# Substitutions in a minibinder against a TerB family protein

The target is a TerB family tellurite resistance protein from Aureibaculum, possibly a single domain of it: MENKEPNWTKNELKIYILLLCANADSKIKKKELKLIKSSADPTTFKPIYKEFKNDDEDTRFDKIEYVIGKHEYTHEELNDLKRDVFKIFNSDDKFVTNERYLEKVLDNILY

The starting binder has 63 residues: DEEEKERINKALKRAVKYMRKNGASEKAIEEVKEFKEENKNPGVVYFMLVLTIIFSLFAKKLQ

A model of the two together, with the target as the first chain:
């Protein structure tokens, strides 16, 4: 049974979030996986990816909410995360035409 | 198709819940609903809803 209160660092949380984003169409592509791996070493990435694959959707959001509550964030850190998410989004050409709408919605939420 | 529609509807409910919980305007919520209605690619819609949920959770960590 997975613990819904993980002790993730900010980097581990970012990896988990990027995996969730890349899995939006129920399959993580090799290009997306390569991008996510570049933000972590293998000793950090492998356990997070294994946990992600074992978690259901409700569990994934519960864990993310919990861990976000344990950390402090600046606007710059969230903009960095936004940029990493858009790298995943842009690696699949069929998402490109929607990027401006997504940016506008996220800016309304953050600001 | 029926399962995918249900997955998107569940994600929309979750997105609206978190947007409201974290102080998002009704204008922002309406824009998310309009995006869902205007887009026929379920992968794009789901991706957008996931990001809405996640960044709504982050919004309350900002001053």
């Amino acid at each position: 049974m997975e613990n819904k209160e993980p002790n993730w660092t900010k980097n581990e949380l970012k990896i988990y979030i990027l995996l969730l984003c890349a899995n939006a169409d129920s399959k993580i592509k090799k290009k997306e996986l390569k991008l996510i791996k570049s933000s972590a070493d293998p000793t950090t990435f492998k356990p997070i990816y294994k946990e992600f694959k074992n978690d259901d959707e409700d569990t994934r959001f519960d864990k993310i909410e919990y861990v976000i509550g344990k950390h402090e964030y600046t606007h710059e850190e969230l903009n960095d995360l936004k940029r990493d998410v858009f790298k995943i989004f842009n690696s699949d050409d069929k998402f490109v035409t929607n990027e401006r709408y997504l940016e506008k919605v996220l800016d309304n939420i953050l600001y | 198709d029926e399962e995918e529609k249900e997955r998107i509807n569940k994600a929309l409910k979750r997105a609206v819940k978190y947007m409201r919980k974290n102080g998002a305007s009704e204008k922002a919520i309406e824009e998310v609903k309009e995006f869902k209605e205007e887009n026929k690619n379920p992968g794009v819609v789901y991706f957008m809803l996931v990001l809405t949920i996640i960044f709504s959770l982050f919004a309350k960590k900002l001053q």

The site is a largely hydrophobic, helical surface bordered by acidic residues. Binder helix 3 lies along it, from target F89 and F95 at one end to I68, Y73 and L78 at the other. Binder helix 1 faces target D58 and E65, and helix 2 meets target Y101 and N108.

All structures and binding changes described here are computed, and none is measured. Each round modifies the best design so far, called the incumbent, and substitutions always refer to the binder.

## The end of helix 3 and the flanking helix 1

Round 1. If F58→I is introduced, predicted binding improves. The phenylalanine packs against target I17, I68, Y73, L78 and L81, whereas isoleucine keeps only I68, Y73 and L78. Nearby, binder F55 reaches target L78, and binder K61 forms a main-chain hydrogen bond with target Y73. The smaller side chain may let the end of the helix settle more comfortably. This variant becomes the incumbent.

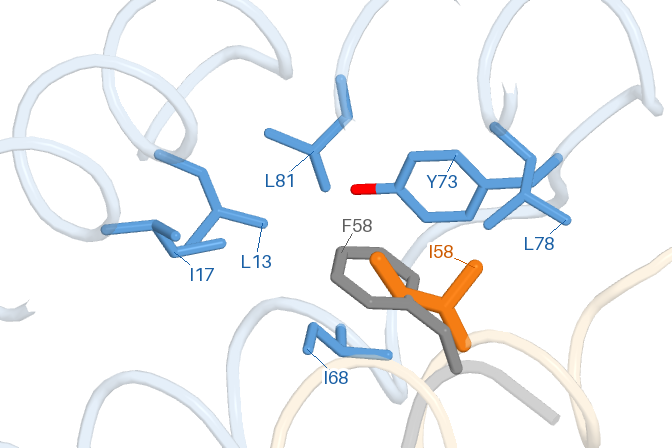
F58→I beside target I17, I68, Y73, L78 and L81, with the old side chain in gray, the new one in orange and target residues in blue. Throughout, dashed lines are the polar contacts of just the one model drawn; only those that persist from model to model count as bonds in the text.

Round 2. When R7→K and A59→V are put in together, predicted affinity holds. Lysine keeps the arginine's hydrogen bond to target S26, gives up the one to the A24 backbone and rests against E57. Valine packs on target L110, which alanine only grazes. These exchanges bring no net benefit, and neither substitution is kept.

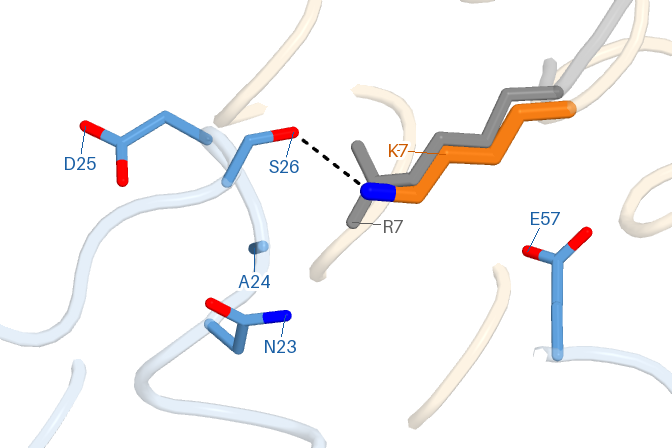
R7→K with target A24, S26 and E57.

Round 3. After K61→Y and L62→N, the binder shows a predicted loss in affinity. Tyrosine hydrogen-bonds to target E65 but forfeits the lysine's salt bridge to E72 and its bonds to the backbone of G69, H71 and Y73. Asparagine bonds to the target Y73 backbone but abandons the leucine's packing on H75 and L78. Either change could be responsible, and both are dropped.

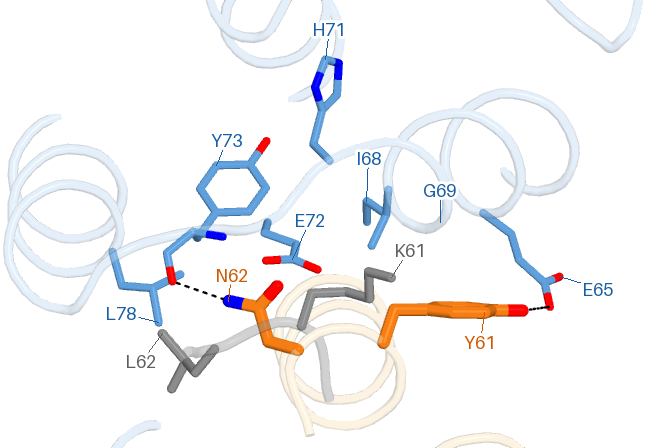
K61→Y and L62→N among target E65, I68, G69, H71, E72, Y73 and L78.

Round 4. If L62→N is introduced alone, modelled binding weakens. A hydrogen bond to the target Y73 backbone replaces packing on Y73, H75 and L78, and binder K61 loses hold of target I68 and H71. A small amide seems a poor replacement for leucine's nonpolar surface. This substitution could account for the previous loss, which leaves the effect of K61→Y unresolved.

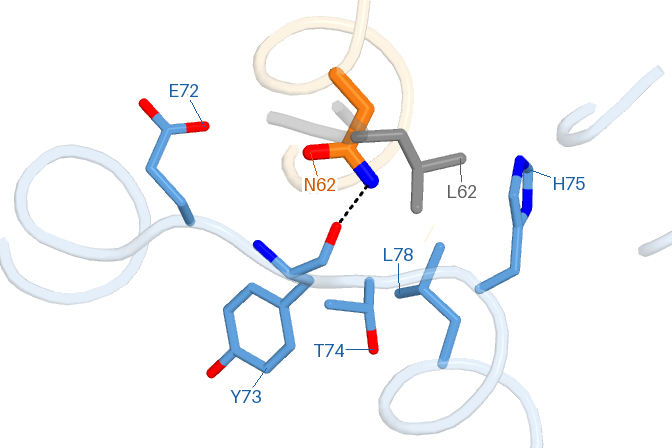
L62→N near target Y73, H75 and L78.

Round 5. With A59→L in the binder, expected affinity is essentially unchanged. Like valine, leucine turns a glancing approach to target L110 into a packing contact. Added bulk at this position appears tolerated but unrewarded, so alanine stays.

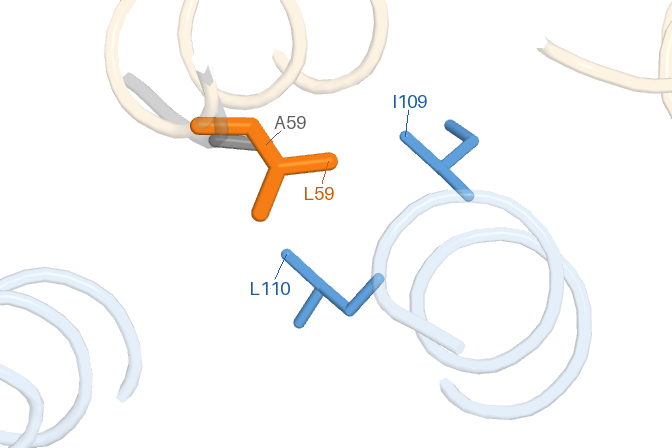
A59→L beside target I109 and L110.

Round 6. After N22→T, the binder is predicted to be on a par with the incumbent. Asparagine hydrogen-bonds to the backbone of target I109, while threonine has no persistent partner. That bond may contribute little, or a salt bridge regained between binder K21 and target E65 may offset its loss. The incumbent stands.

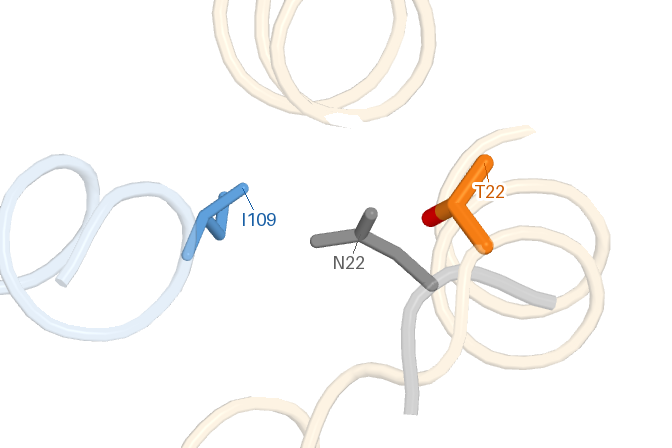
N22→T next to target I109.

## The hydrophobic face of helix 3

Round 7. If V44→F and F47→W are introduced, predicted binding weakens. Binder F47 occupies a pocket lined by target C21, A24, V85, I88, F89 and F95. Tryptophan loses I88 and F95 and touches L102, while the new ring at binder position 44 adds target F89 to the valine's contacts with F95 and N98. The enlarged side chains may crowd one another, but their effects cannot be separated.

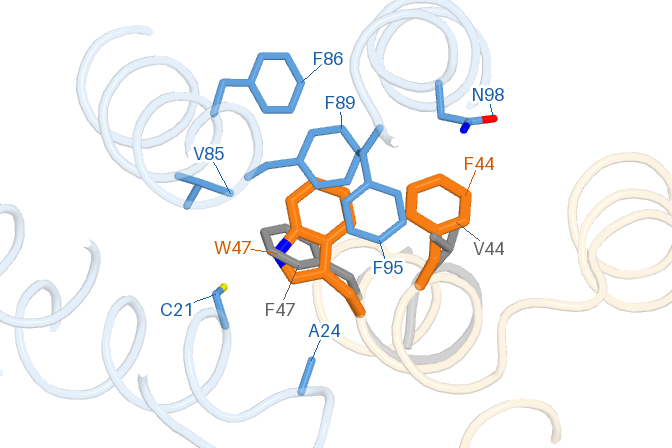
V44→F and F47→W with target C21, A24, V85, F89, F95 and N98.

Round 8. When F47→I is put in alone, computed affinity falls. Isoleucine retains target C21, A24 and F89 but no longer reaches V85, I88 or F95. The exchange that helps at binder position 58 is thus unfavorable here, perhaps because a short, branched side chain fits this pocket less well than a flat ring.

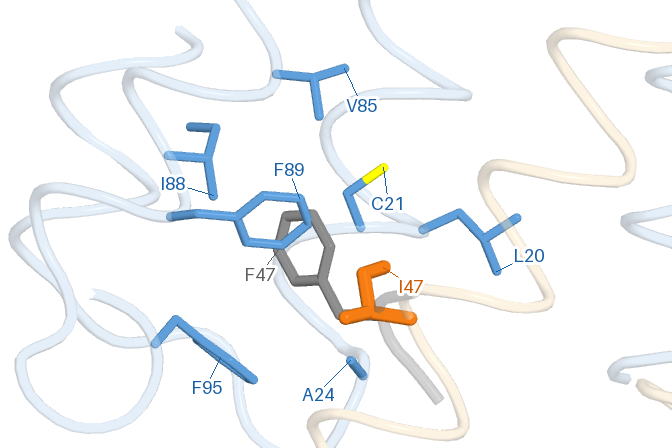
F47→I among target C21, A24, V85, I88, F89 and F95.

Round 9. After I54→Y, the binder shows a predicted loss relative to the incumbent. Isoleucine packs on target I17 and I64. Tyrosine keeps I17 but trades I64 for I68, and binder F47 slips away from target I88. A rigid ring with a hydroxyl group is probably awkward among these aliphatic side chains.

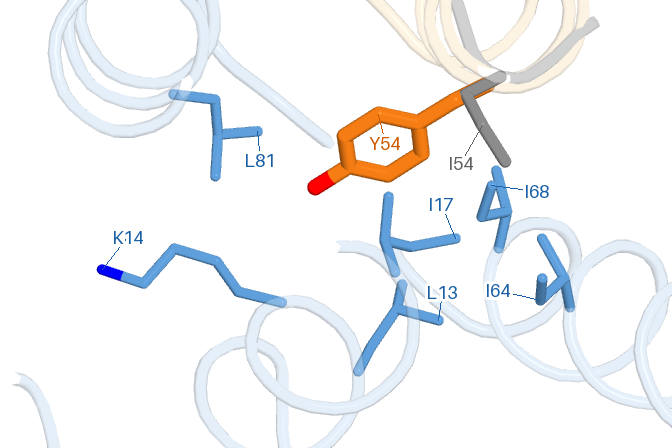
I54→Y with target I17, I64 and I68.

Round 10. If F55→Q is introduced, modelled binding stays about the same. Glutamine gives up the ring's contacts with target L78 and L81, still packs on K82 and L106, reaches L110 and hydrogen-bonds to K82. With a lysine bordering this patch, a polar bond plausibly compensates for lost hydrophobic packing. The incumbent keeps F55.

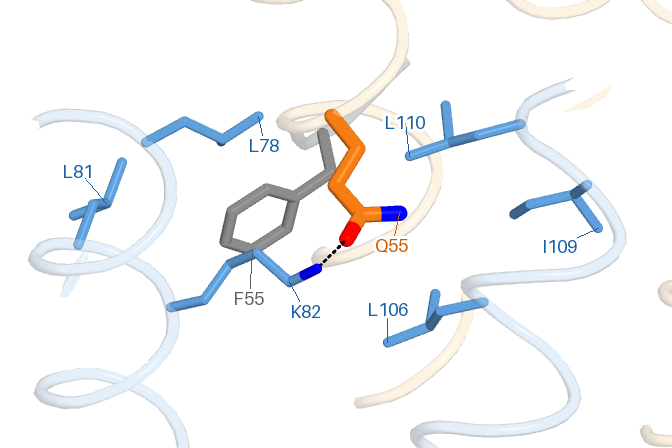
F55→Q against target L78, L81, K82, L106 and L110.

Round 11. When M48→F and K61→Y are combined, predicted affinity falls. Phenylalanine adds target V105 to the methionine's contact with L102. Tyrosine preserves packing on target I68 and G69 and the main-chain bond to Y73, but again lacks the E72 salt bridge and the bonds to G69 and H71. Losing these polar links is a plausible cause, although M48→F may share responsibility.

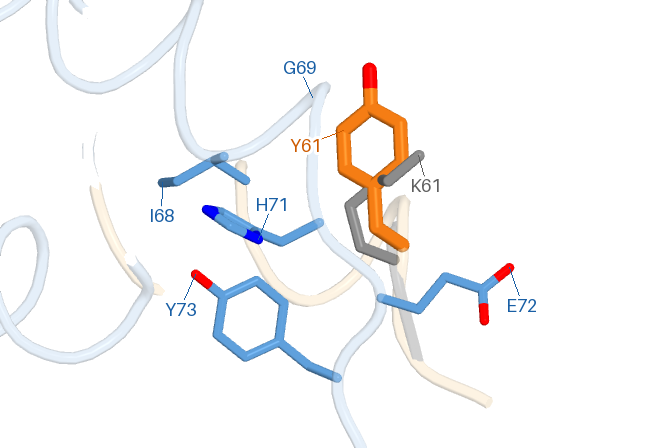
K61→Y beside target I68, G69, H71, E72 and Y73.

Round 12. After F47→Q and T52→V, predicted affinity roughly matches that of the incumbent, which is retained. Glutamine keeps target A24, F89 and F95 while losing C21, V85 and I88. Valine packs on target I109 just as threonine does. The contacts do not explain why this pair fares better than F47→I, though a more hydrophobic position 52 might offset a cost at position 47.

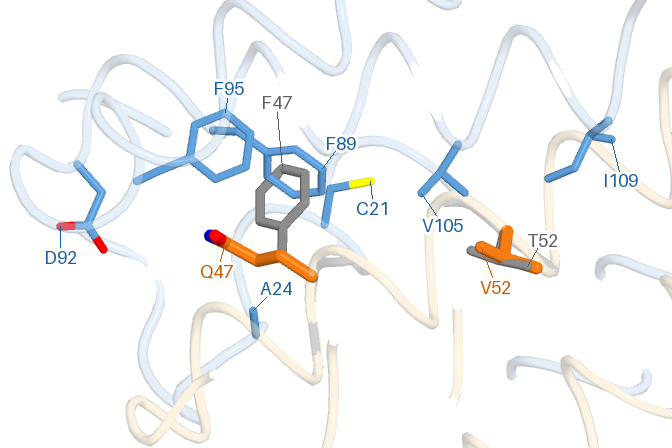
F47→Q and T52→V with target C21, A24, F89, F95 and I109.

## The surface around target Y73 and L78

Round 13. If I54→M and I58→Y are introduced, computed binding weakens. Methionine keeps target I17 and I64 and adds F61. Tyrosine recovers target I17 and L81, mirroring the original F58, while binder F47 loses target I88 and F95. This agrees with the idea that a ring at position 58 seats the helix less well, but the methionine's part is unknown.

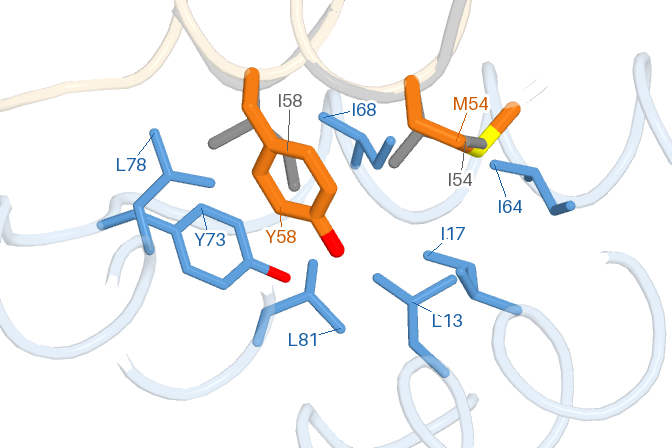
I54→M and I58→Y among target I17, I64, I68, Y73, L78 and L81.

Round 14. When I58→A is put in, expected affinity holds, even though alanine loses target I68 and Y73 and touches only L78. The gain in round 1 therefore seems to come more from removing the ring than from any particular contact made by isoleucine. I58 remains in the incumbent.

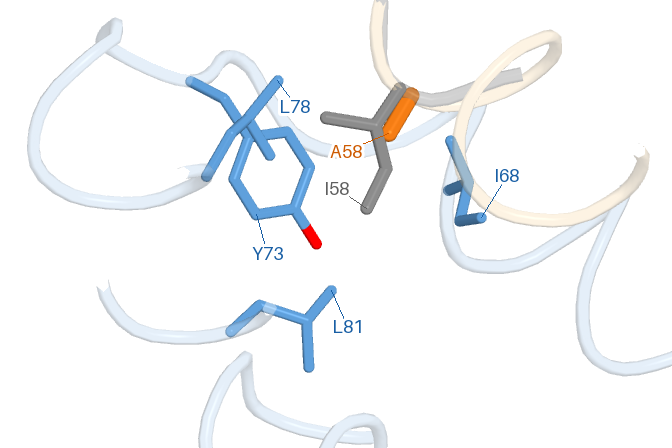
I58→A near target I68, Y73 and L78.

Round 15. After S56→G and L62→F, the binder shows a predicted drop in affinity. Serine and glycine both merely brush target I109. Phenylalanine keeps the leucine's partners and adds target T74, but binder K61 loses its salt bridge to target E72. The ring may displace the lysine, or glycine may destabilize the helix.

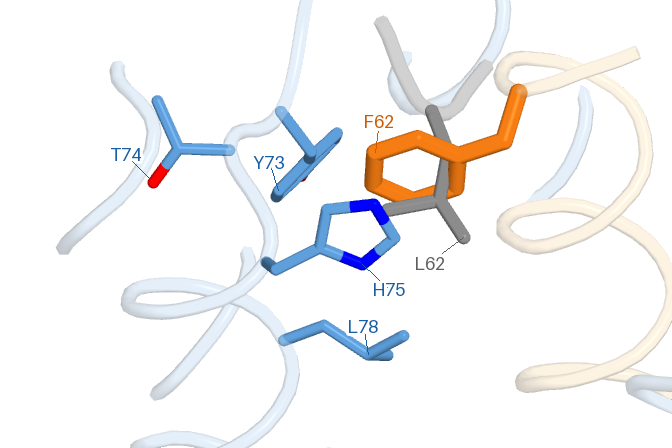
L62→F with target Y73, T74, H75 and L78.

## The first turns of helix 3

Round 16. If F47→Y and M48→S are introduced, modelled binding weakens. Tyrosine keeps target C21, A24, F89 and F95 but loses V85 and I88. Serine still touches target L102, with much less nonpolar surface to offer than methionine. Either new hydroxyl could be costly in these hydrophobic surroundings.

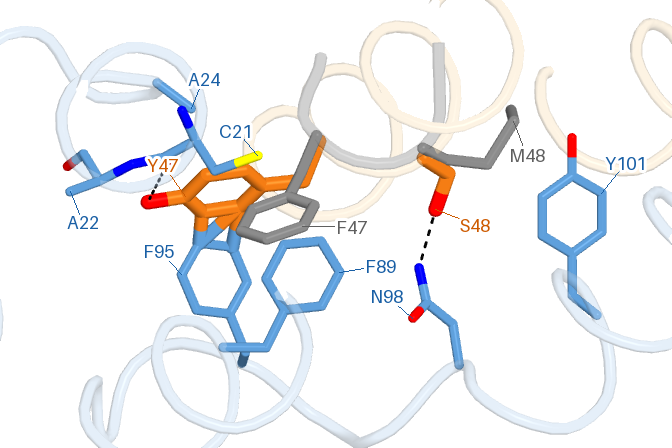
F47→Y and M48→S beside target C21, A24, F89, F95 and N98.

Round 17. When V44→L and Y46→F are put in together, predicted affinity rises. Leucine keeps target F95 and N98 and extends to F89. Phenylalanine sheds the tyrosine's hydrogen bond to target E57, keeps its packing on A24 and E57 and adds F61. Binder R7 forms a salt bridge with target E57, although this also appears in several weaker variants. Broader nonpolar packing is a likely explanation, but neither substitution can be credited alone. Both are carried forward.

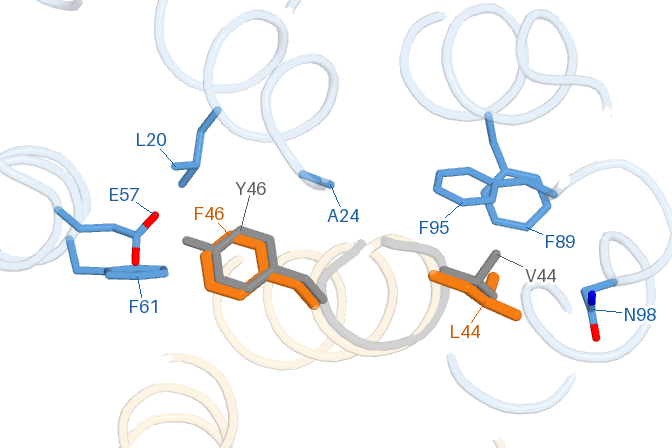
V44→L and Y46→F with target A24, E57, F61, F89, F95 and N98.

## The interface as a whole

The best design carries V44→L, Y46→F and F58→I. Its interface is modelled with confidence, and it is predicted to bind far better than the starting design.

Its sequence is: DEEEKERINKALKRAVKYMRKNGASEKAIEEVKEFKEENKNPGLVFFMLVLTIIFSLIAKKLQ

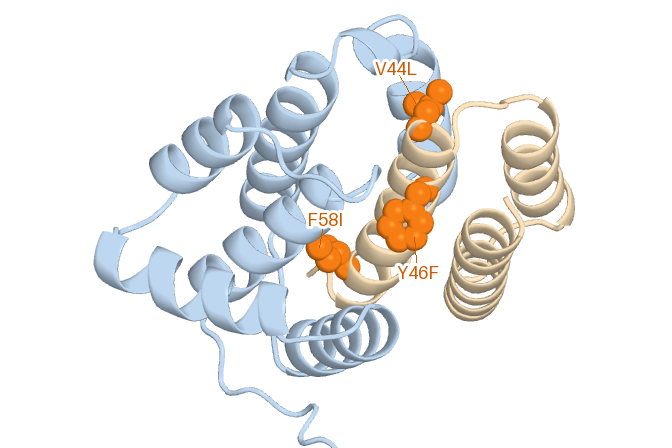
The final complex, with the target in pale blue, the binder in pale orange and the side chains of V44→L, Y46→F and F58→I as orange spheres.

The predictions favor a nonpolar face on binder helix 3, with each side chain sized to its niche. At the start of that helix, they favor L44 against target F89 and F95, paired with F46 against target F61. Binder F47 is best left in its pocket: isoleucine is worse, as are the pairs containing tryptophan or tyrosine, while glutamine breaks even only in a test alongside T52→V. Farther along, isoleucine is preferred to tyrosine at binder position 54, and position 58 suits a compact residue such as isoleucine or alanine.

At the C-terminus, the predictions favor keeping binder L62 against target Y73, H75 and L78 and, less certainly, binder K61 beside target E72. Binder R7, K10 and R14 complement the target's acidic border in the final model, though only R7 is varied. Binder positions 22, 55 and 59 tolerate the changes tried without gain. The choices to avoid are aromatic bulk at binder positions 54 and 58, isoleucine at 47 and asparagine at 62, since fit appears to matter more to this target than sheer extent of contact.